# Design review: an antibody Fv against FliT

The starting design was an antibody Fv aimed at the flagellar protein FliT from Paraburkholderia, possibly just one domain of it.

Target: MNANAQMNQAQLVERVYAMTLEIEEAVQLSDWRRASRLTSERSPLLHSIAVGQEPASLELIRRIRALDIARLDAARTAQTELSQEYHAAVAGMNAARQYQSMARY

Starting design: VH: QVQLQQPGADLVRPGVSVKLSCKASGYTFTKHFMNWVKQRPGQGLEWIGMIDPENGYTRLSQKFKDKATLTVDKSSSTAYMQLSSPTSEDSAVYYCAREHLVTLNFDYWGQGTLVTVSA VL: DIVLTQSPASLTVSLGQRATISCRASKSLSDGFYNEMEWYQQKPGQPPKLLIYRVSNLESGIPARFSGSGSRTDFTLTINPVEADDVATYYCQQIYGSPYTFGGGTKLEIK

Folding the sequences together gives this model.
Amino acid sequence: MNANAQMNQAQLVERVYAMTLEIEEAVQLSDWRRASRLTSERSPLLHSIAVGQEPASLELIRRIRALDIARLDAARTAQTELSQEYHAAVAGMNAARQYQSMARY
Amino acid sequence: QVQLQQPGADLVRPGVSVKLSCKASGYTFTKHFMNWVKQRPGQGLEWIGMIDPENGYTRLSQKFKDKATLTVDKSSSTAYMQLSSPTSEDSAVYYCAREHLVTLNFDYWGQGTLVTVSA
Amino acid sequence: DIVLTQSPASLTVSLGQRATISCRASKSLSDGFYNEMEWYQQKPGQPPKLLIYRVSNLESGIPARFSGSGSRTDFTLTINPVEADDVATYYCQQIYGSPYTFGGGTKLEIK
Repeated sequence: MNANAQMNQAQLVERVYAMTLEIEEAVQLSDWRRASRLTSERSPLLHSIAVGQEPASLELIRRIRALDIARLDAARTAQTELSQEYHAAVAGMNAARQYQSMARY
Repeated sequence: QVQLQQPGADLVRPGVSVKLSCKASGYTFTKHFMNWVKQRPGQGLEWIGMIDPENGYTRLSQKFKDKATLTVDKSSSTAYMQLSSPTSEDSAVYYCAREHLVTLNFDYWGQGTLVTVSA
Repeated sequence: DIVLTQSPASLTVSLGQRATISCRASKSLSDGFYNEMEWYQQKPGQPPKLLIYRVSNLESGIPARFSGSGSRTDFTLTINPVEADDVATYYCQQIYGSPYTFGGGTKLEIK
């Protein structure tokens, strides 16, 4: 168990939320490599969020969910456009696949 | 106590749109996505879609994109599903179901509304 | 769409025996950490009730005679021992991918 596994749940949720905002920024700038890397780094923390949470953490979890769903739709639209143009599709497609696997939060 | 209140039945004429309600109580309505599920008599369950009550954002199953419209009224803590141009294929029980914040499964369900589309 | 195939479609067991219900997914439900497979019980005239989430986690208030196992594409709900109150239809559900989908159901009866 690494040092990050000793974070309390509130700290963990805040860190996941902060990483989610960084992913949002990377996507808005079309920095798909950074978005993909951050999504991979966020994944184990996101999956460590326990069922029982205090109200402030639940608010952040709801926001993470809403942001992930919106980005999944945006990524699907970008993937379709890139496939039609046969350019830059790899970066967009990788980001969309990453978000689809993570959108369950 | 979390409750999702749905009317027990709604008799619908073909082609006349109907709007089904799901009134939430016992929790903060805008904190949880709301899902809608169809069940035809003696048959299985079909997911229709979900709505974020905070901002009205929806995601629908492709099968239902031209059939169902999901909305909310935050002031009354009520979710709605409108069925457009109902046919006999739309006769079913329709459930609303709340999404758990962390696990995302459907932890509370309404009792369902039996929609009957008369010929 | 991810197809969930339940088997058997119905089963009849004696009180006190074990009932085993299978759900197979058309693609893996694993995200590398856990599998997004849920089990619901539905009695006539009632909405579905959540029994088990993420394959094997028992929902609060559900008796320990219900258990779940499996991974990736193959999942099992076990009821042991079966009691009279367990007469119902059981559904698996995946929330791994959109659209969410349900299995076709397994009707449990007591002989």

H: and L: mark heavy- and light-chain residues, numbered sequentially along each chain, and unprefixed residues are the target's. Nothing was assayed, so every structure and effect on binding here is a model's prediction.

The heavy chain lay along the target's helical stretch from Leu58 to Asp73, forming salt bridges with Glu59, Arg62, Arg65 and Asp73. CDR-L1 met Ser43, Pro44 and His47, and both chains reached loop residue Val51 and the C-terminal end. Each mutant was made from the incumbent, the best design so far.

## 1. H:E99D

This swap shortened H:Glu99, the CDR-H3 salt-bridge partner of Arg65. The predicted outcome was a loss of binding. H:Asp99 kept the bridge and H:His100 gained contact with Val51, so the contacts did not explain the drop.

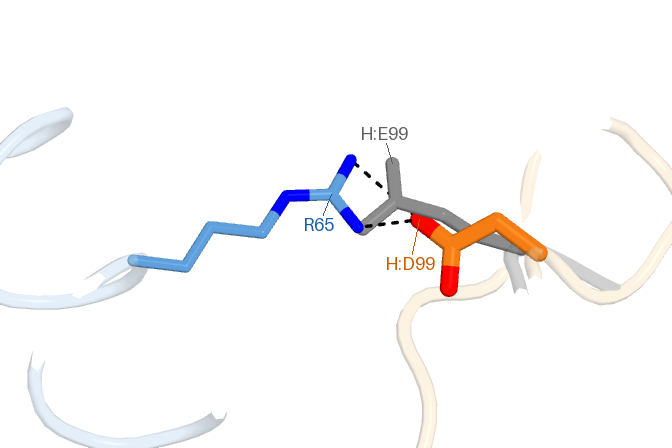
H:E99D beside Arg65, with the old side chain gray, the new one orange and target residues blue, as in all close-ups. Throughout, dashed lines are the polar contacts of just the one model drawn; the text follows the consensus of the predictions, so the two can differ.

## 2. H:F33L, H:D52T, L:D31E

H:Phe33 lay against Arg65 and Ile69, and H:Asp52 paired with Arg62. L:Asp31 hydrogen-bonded to His47 and paired with Arg104. Following these swaps, the target was predicted to be bound far worse than by the incumbent. No reliable pose emerged. Losing an aromatic ring and a salt bridge together may have undermined the grip on the helix.

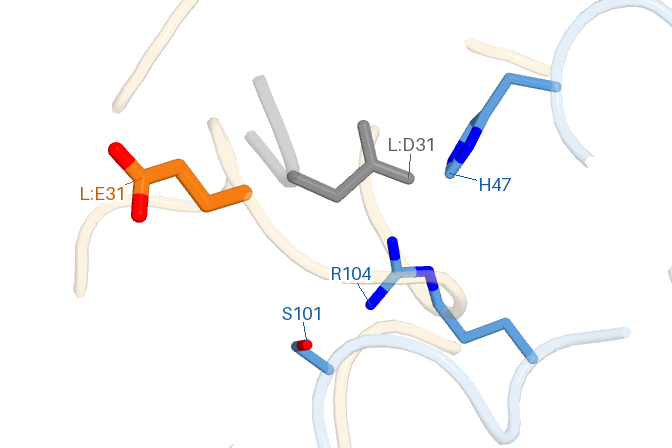
L:D31E overlaid on the earlier pose, with His47, Ser101 and Arg104.

## 3. H:F33V, H:D52N, L:E36D

The same heavy-chain pair on Arg62, Arg65 and Ile69 changed along with L:Glu36, which touched Arg104. One would expect this mutant to bind far more weakly than the incumbent. Its placement was uncertain. Valine offers less surface than phenylalanine and asparagine lacks aspartate's charge, but neither effect was isolated.

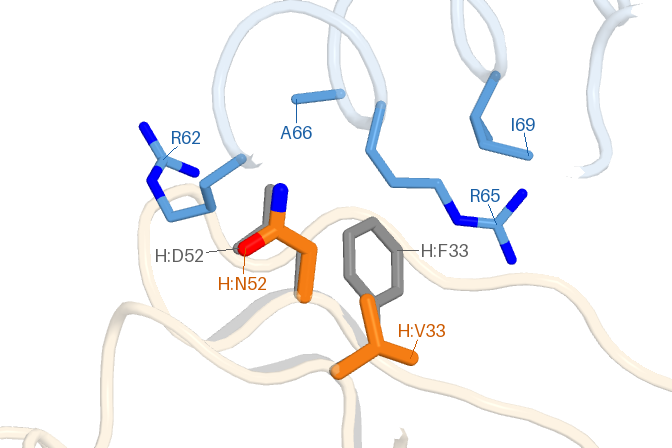
H:D52N and H:F33V overlaid on the earlier pose, with Arg62, Arg65, Ala66 and Ile69.

## 4. H:K31W, H:L101W, L:F33Q

H:Lys31 paired with Glu59, H:Leu101 rested on Leu58 and Arg62, and L:Phe33 covered Ser43, Pro44 and His47. The computed outcome was a large loss of binding. The complex could not be modelled with confidence. The tryptophans may have crowded the helix, or glutamine may have replaced the ring poorly.

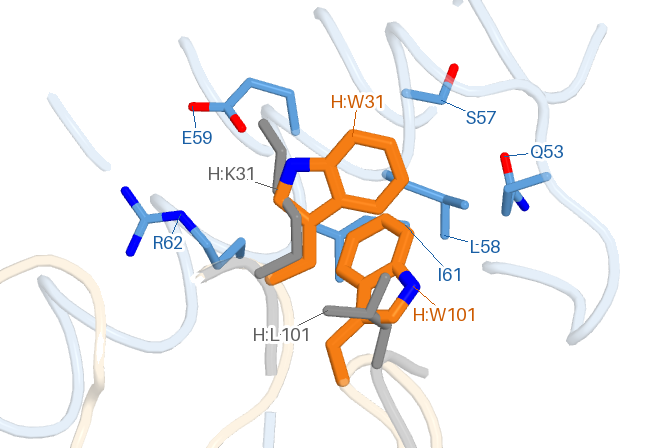
H:L101W and H:K31W overlaid on the earlier pose, near Leu58, Glu59, Ile61 and Arg62.

## 5. L:M37L

L:Met37 in CDR-L1 had no steady contact with the target. Following the swap, the target was predicted to be bound about as well as before, and the incumbent stayed. Leucine made no lasting contact either, consistent with a tolerant position outside the interface.

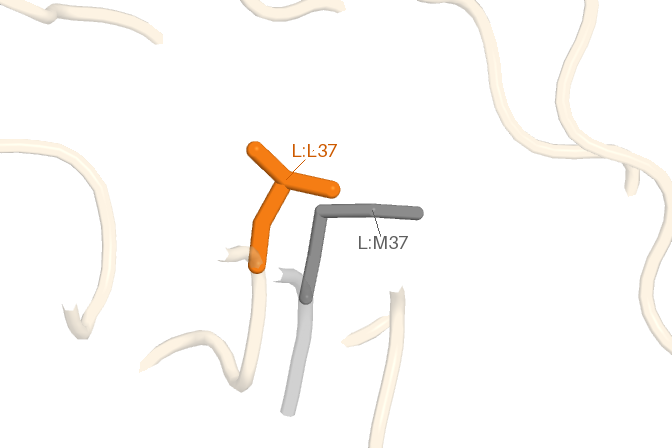
L:M37L, with no target residue near enough to draw.

## 6. H:K31R, H:E99D, H:L104K

H:Lys31 and H:Glu99 bridged to Glu59 and Arg65 respectively, while H:Leu104 touched Arg65, Arg104 and Tyr105. One would expect this mutant to bind more tightly, and it became the incumbent with all three swaps.

H:Arg31 lay against Leu58 instead of pairing with Glu59, H:Asp99 kept its bridge, and H:Lys104 touched only Arg65. H:Phe33 gained Arg62, and the H:Leu101 backbone hydrogen-bonded to Arg65, while L:Asp31 and L:Tyr96 let go of Arg104. A closer fit around the helix arginines may have outweighed those losses. No single swap could be credited, and H:E99D alone had been unfavorable.

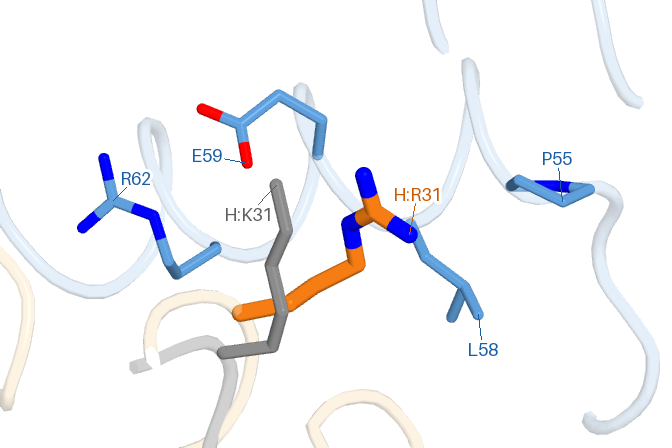
H:K31R with Pro55, Leu58, Glu59 and Arg62.

## 7. H:D99T, L:Y53F, L:Y100F

H:Asp99 paired with Arg65, framework residue L:Tyr53 rested on Val51, and L:Tyr100 grazed Arg65. The predicted outcome was a large loss of binding. L:Phe53 still met Val51, but H:Thr99 and L:Phe100 held no steady contact. H:Phe33 lost both arginines and H:Asp52 its bridge, despite new contacts from H:Arg31 and H:Tyr57. Removing the acid opposite Arg65 plausibly loosened the whole cluster.

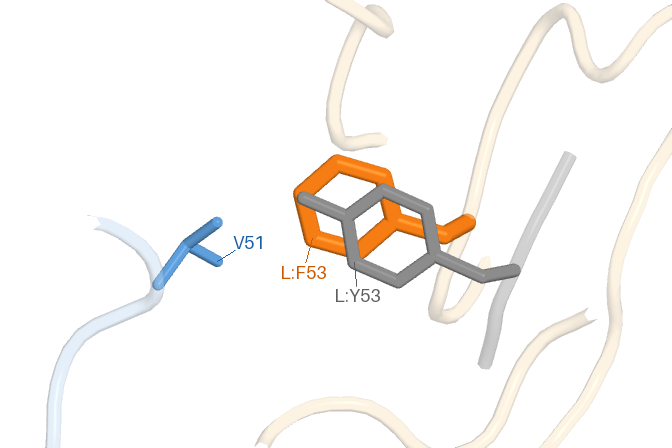
L:Y53F beside Val51.

## 8. H:E54S, H:R59Y, L:F33H

H:Glu54 lay against Arg62, H:Arg59 touched Ile69 and paired with Asp73, and L:Phe33 covered Ser43, Pro44 and His47. Following these swaps, the target was predicted to be bound far worse. The pose shifted. H:Ser54 hydrogen-bonded to Arg62, but H:Tyr59 kept only Ile69 and L:His33 only Pro44, and light-chain packing on His47 and Val51 receded. Weakening both ends of the interface probably cost more than the new bond returned.

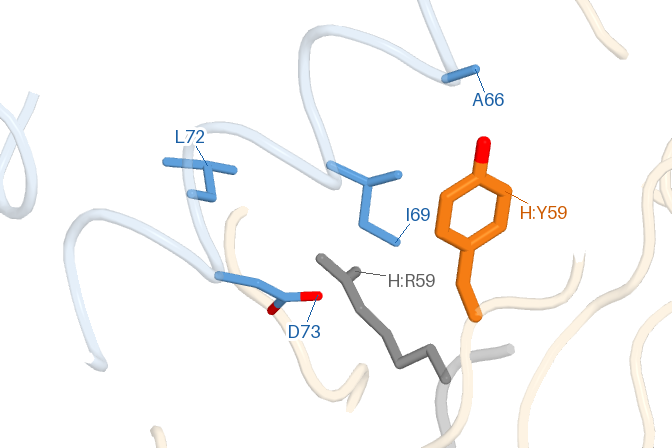
H:R59Y with Ala66, Ile69, Leu72 and Asp73.

## 9. L:D31Y

L:Asp31 sat against His47 and hydrogen-bonded to it. One would expect this mutant to bind more weakly than the incumbent. Tyrosine only brushed Ser43 and His47, L:Phe33 lost Ser43, and H:Tyr57 lost a hydrogen bond to Asp73. A compact hydrogen-bond acceptor seemed to suit His47 better than a bulky ring.

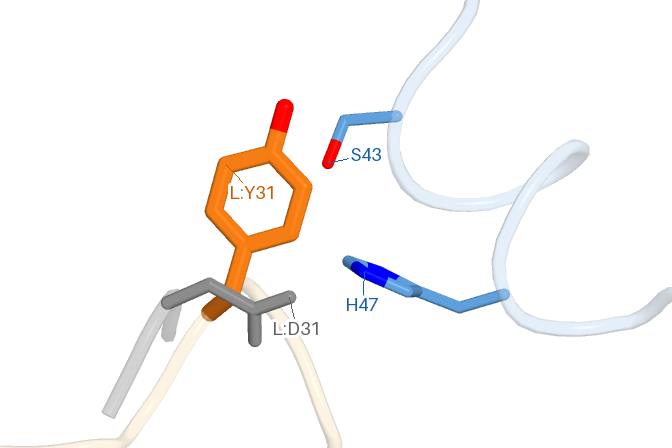
L:D31Y with Ser43 and His47.

## 10. H:L101E

H:Leu101 rested on Leu58 and Arg62, its backbone bonded to Arg65. The computed outcome was a large loss of binding. Glutamate kept only Leu58 and formed no salt bridge. H:Arg31 lost Leu58, H:Phe33 lost Arg62, and His47 traded its bond with L:Asp31 for contacts with L:Glu36 and L:Arg54. Despite the nearby arginines, this site apparently needed nonpolar packing.

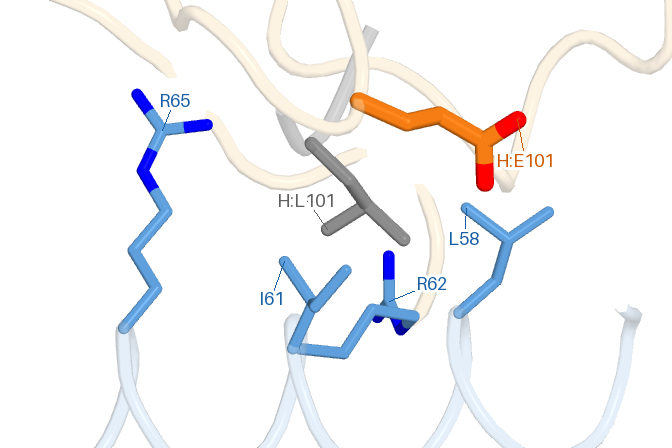
H:L101E among Leu58, Ile61, Arg62 and Arg65.

## 11. H:D52N, H:D99Y, L:D31Y

These aspartates engaged Arg62, Arg65 and His47 respectively. Following the swaps, the target was predicted to be bound far worse. No dependable pose was found. L:D31Y alone had cost less, suggesting that removing the arginines' acidic partners added to the damage.

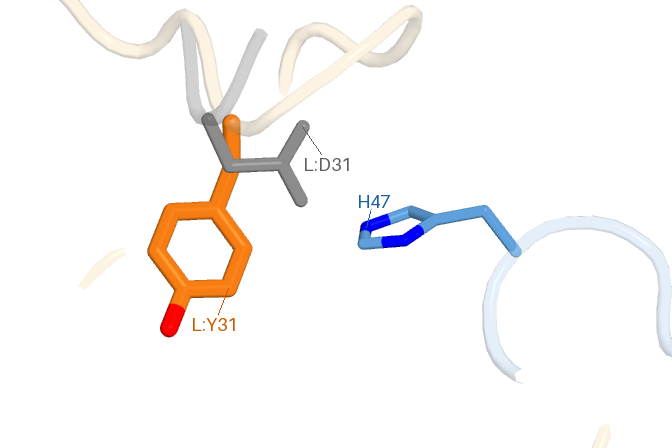
L:D31Y overlaid on the earlier pose, beside His47.

## 12. L:I95T

L:Ile95 in CDR-L3 made no steady contact with the target. One would expect this mutant to bind more tightly, and it became the incumbent. Threonine also stayed clear of the target, while H:Tyr57 gained Ala70. The effect was presumably indirect, perhaps through loop packing, and the contacts said little about why.

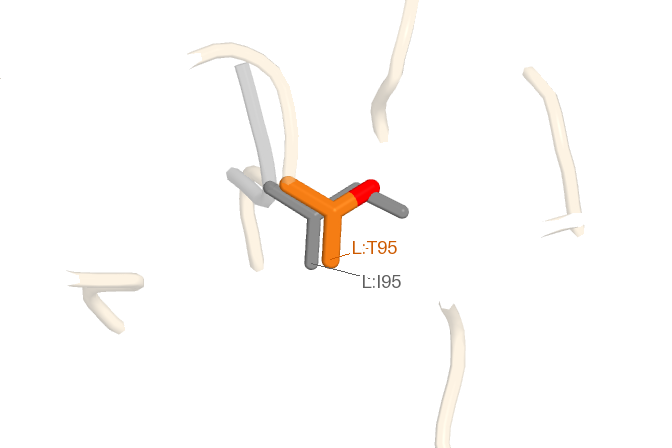
L:I95T, with no target residue within drawing range.

## 13. H:H32Y, H:N55S, L:M37L

None of H:His32, H:Asn55 and L:Met37 touched the target consistently. The predicted outcome was no real change in binding, so the incumbent stayed. Of the new residues, only H:Tyr32 reached the target, grazing Leu58. H:Val102 gained Ile49 and H:Tyr57 lost Ala70, possibly an even trade.

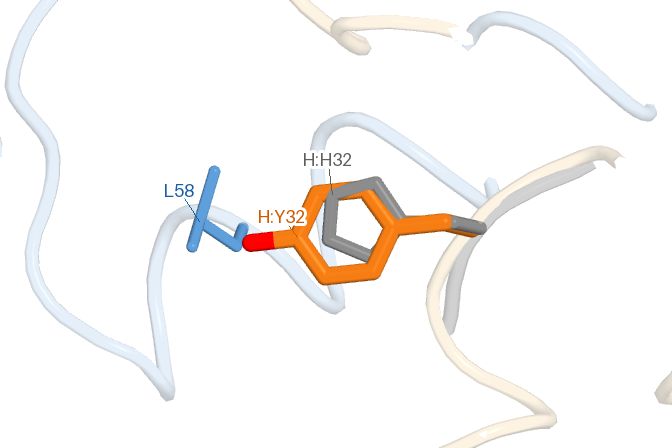
H:H32Y beside Leu58.

## 14. H:H32Y

Here H:His32, a CDR-H1 residue without steady target contact, changed alone. Following the swap, the target was predicted to be bound about as well as by the incumbent, which was retained. Tyrosine again skimmed Leu58 and H:Val102 gained Ile49, contacts apparently too marginal to matter.

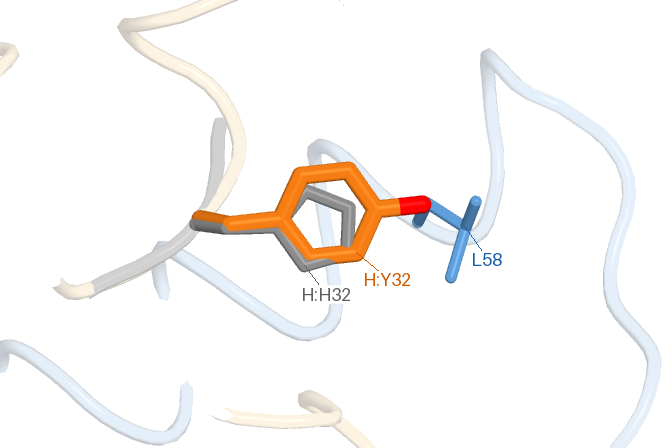
The single swap H:H32Y, with Leu58.

## 15. H:D99E, L:D31N, L:F33I

H:Asp99 paired with Arg65, L:Asp31 hydrogen-bonded to His47, and L:Phe33 covered Ser43, Pro44 and His47. One would expect this mutant to bind more weakly than the incumbent. H:Glu99 kept the bridge, but L:Asn31 touched His47 without the bond and L:Ile33 missed Ser43. H:Phe33 lost Arg62, while H:Val102 gained Ile49. A looser CDR-L1 fit was a plausible cause, though not an isolated one.

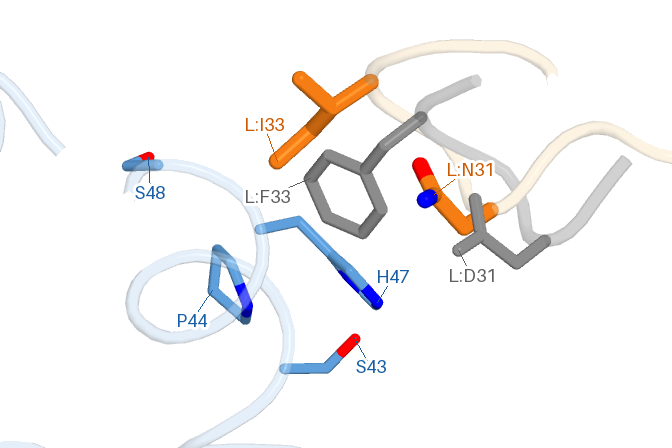
L:F33I and L:D31N with Ser43, Pro44, His47 and Ser48.

## 16. L:L29V, L:M37L, L:V55A

L:Leu29 and L:Met37 in CDR-L1 and L:Val55 in CDR-L2 all lacked steady target contacts. The computed outcome was essentially unchanged binding, and the incumbent stayed. The replacements also remained off the target, which probably explained the tolerance. L:Tyr34 gained a hydrogen bond to the His47 backbone without evident benefit.

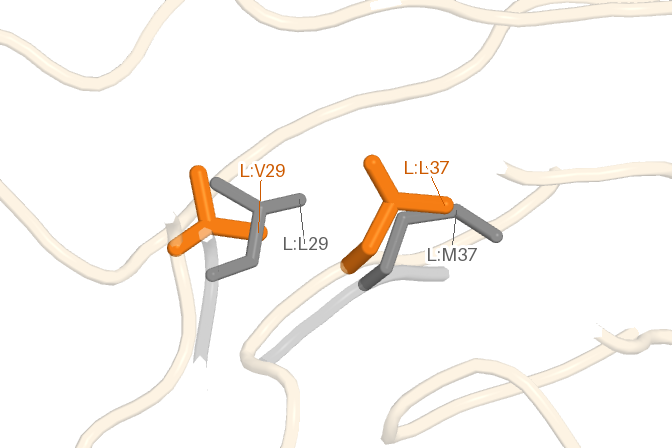
L:L29V and L:M37L, with no target residue close enough to show.

## 17. H:D52W, H:R59H, L:F33T

H:Asp52 paired with Arg62, H:Arg59 touched Ile69 and paired with Asp73, and L:Phe33 covered the patch around Pro44. Following these swaps, the target was predicted to be bound far worse. No trustworthy pose resulted, perhaps because both charge partners and the aromatic cover went at once.

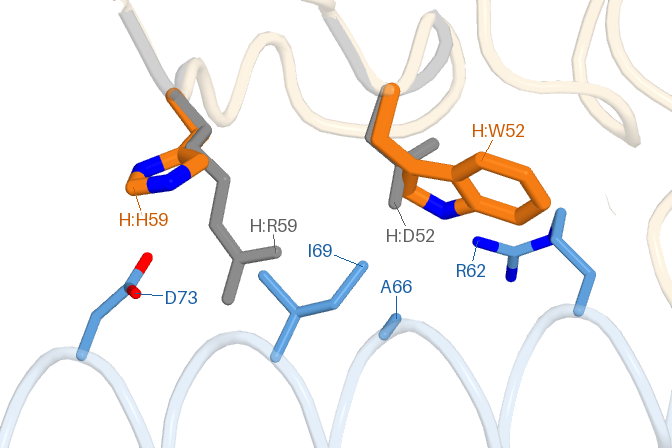
H:R59H and H:D52W overlaid on the earlier pose, with Arg62, Ala66, Ile69 and Asp73.

## The final design and what FliT favors

The best design was mutant 12, carrying H:K31R, H:E99D, H:L104K and L:I95T. It had a confidently modelled interface and was predicted to bind far better than the start.

Final design: VH: QVQLQQPGADLVRPGVSVKLSCKASGYTFTRHFMNWVKQRPGQGLEWIGMIDPENGYTRLSQKFKDKATLTVDKSSSTAYMQLSSPTSEDSAVYYCARDHLVTKNFDYWGQGTLVTVSA VL: DIVLTQSPASLTVSLGQRATISCRASKSLSDGFYNEMEWYQQKPGQPPKLLIYRVSNLESGIPARFSGSGSRTDFTLTINPVEADDVATYYCQQTYGSPYTFGGGTKLEIK

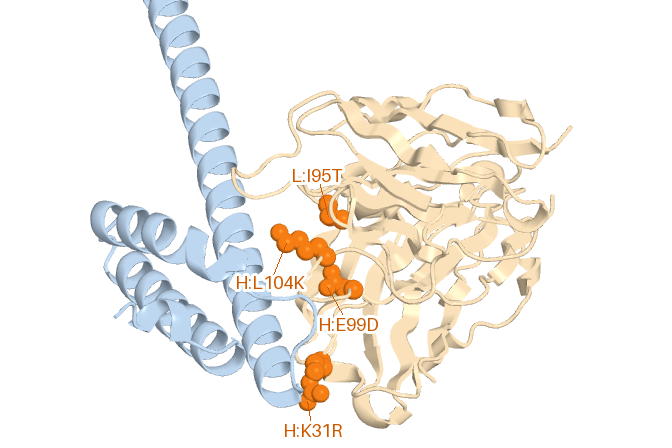
The final complex, with the target pale blue, the binder pale orange and side chains that differ from the start as orange spheres.

The predictions favored charge matching along the helix, with acids at H:52 and H:99 facing Arg62 and Arg65, and arginine at H:59 facing Asp73. They also favored packing around those pairs, with H:Phe33 spanning Arg62 to Ile69, H:Tyr57 on Ile69 and Ala70, and H:Leu101 on Leu58 and Arg62. On the light chain, they favored aspartate at L:31 for His47 and phenylalanine at L:33 over Ser43, Pro44 and His47. Much of this evidence came from combined swaps. The Glu59 bridge and the C-terminal contacts appeared dispensable.

The clearest things to avoid, on these predictions, were an acid at H:101, a bulky ring at L:31, and combinations that removed the partners of Arg62, Arg65 or Asp73. Conservative swaps outside the interface were mostly neutral, although threonine at L:95 was favored without touching the target.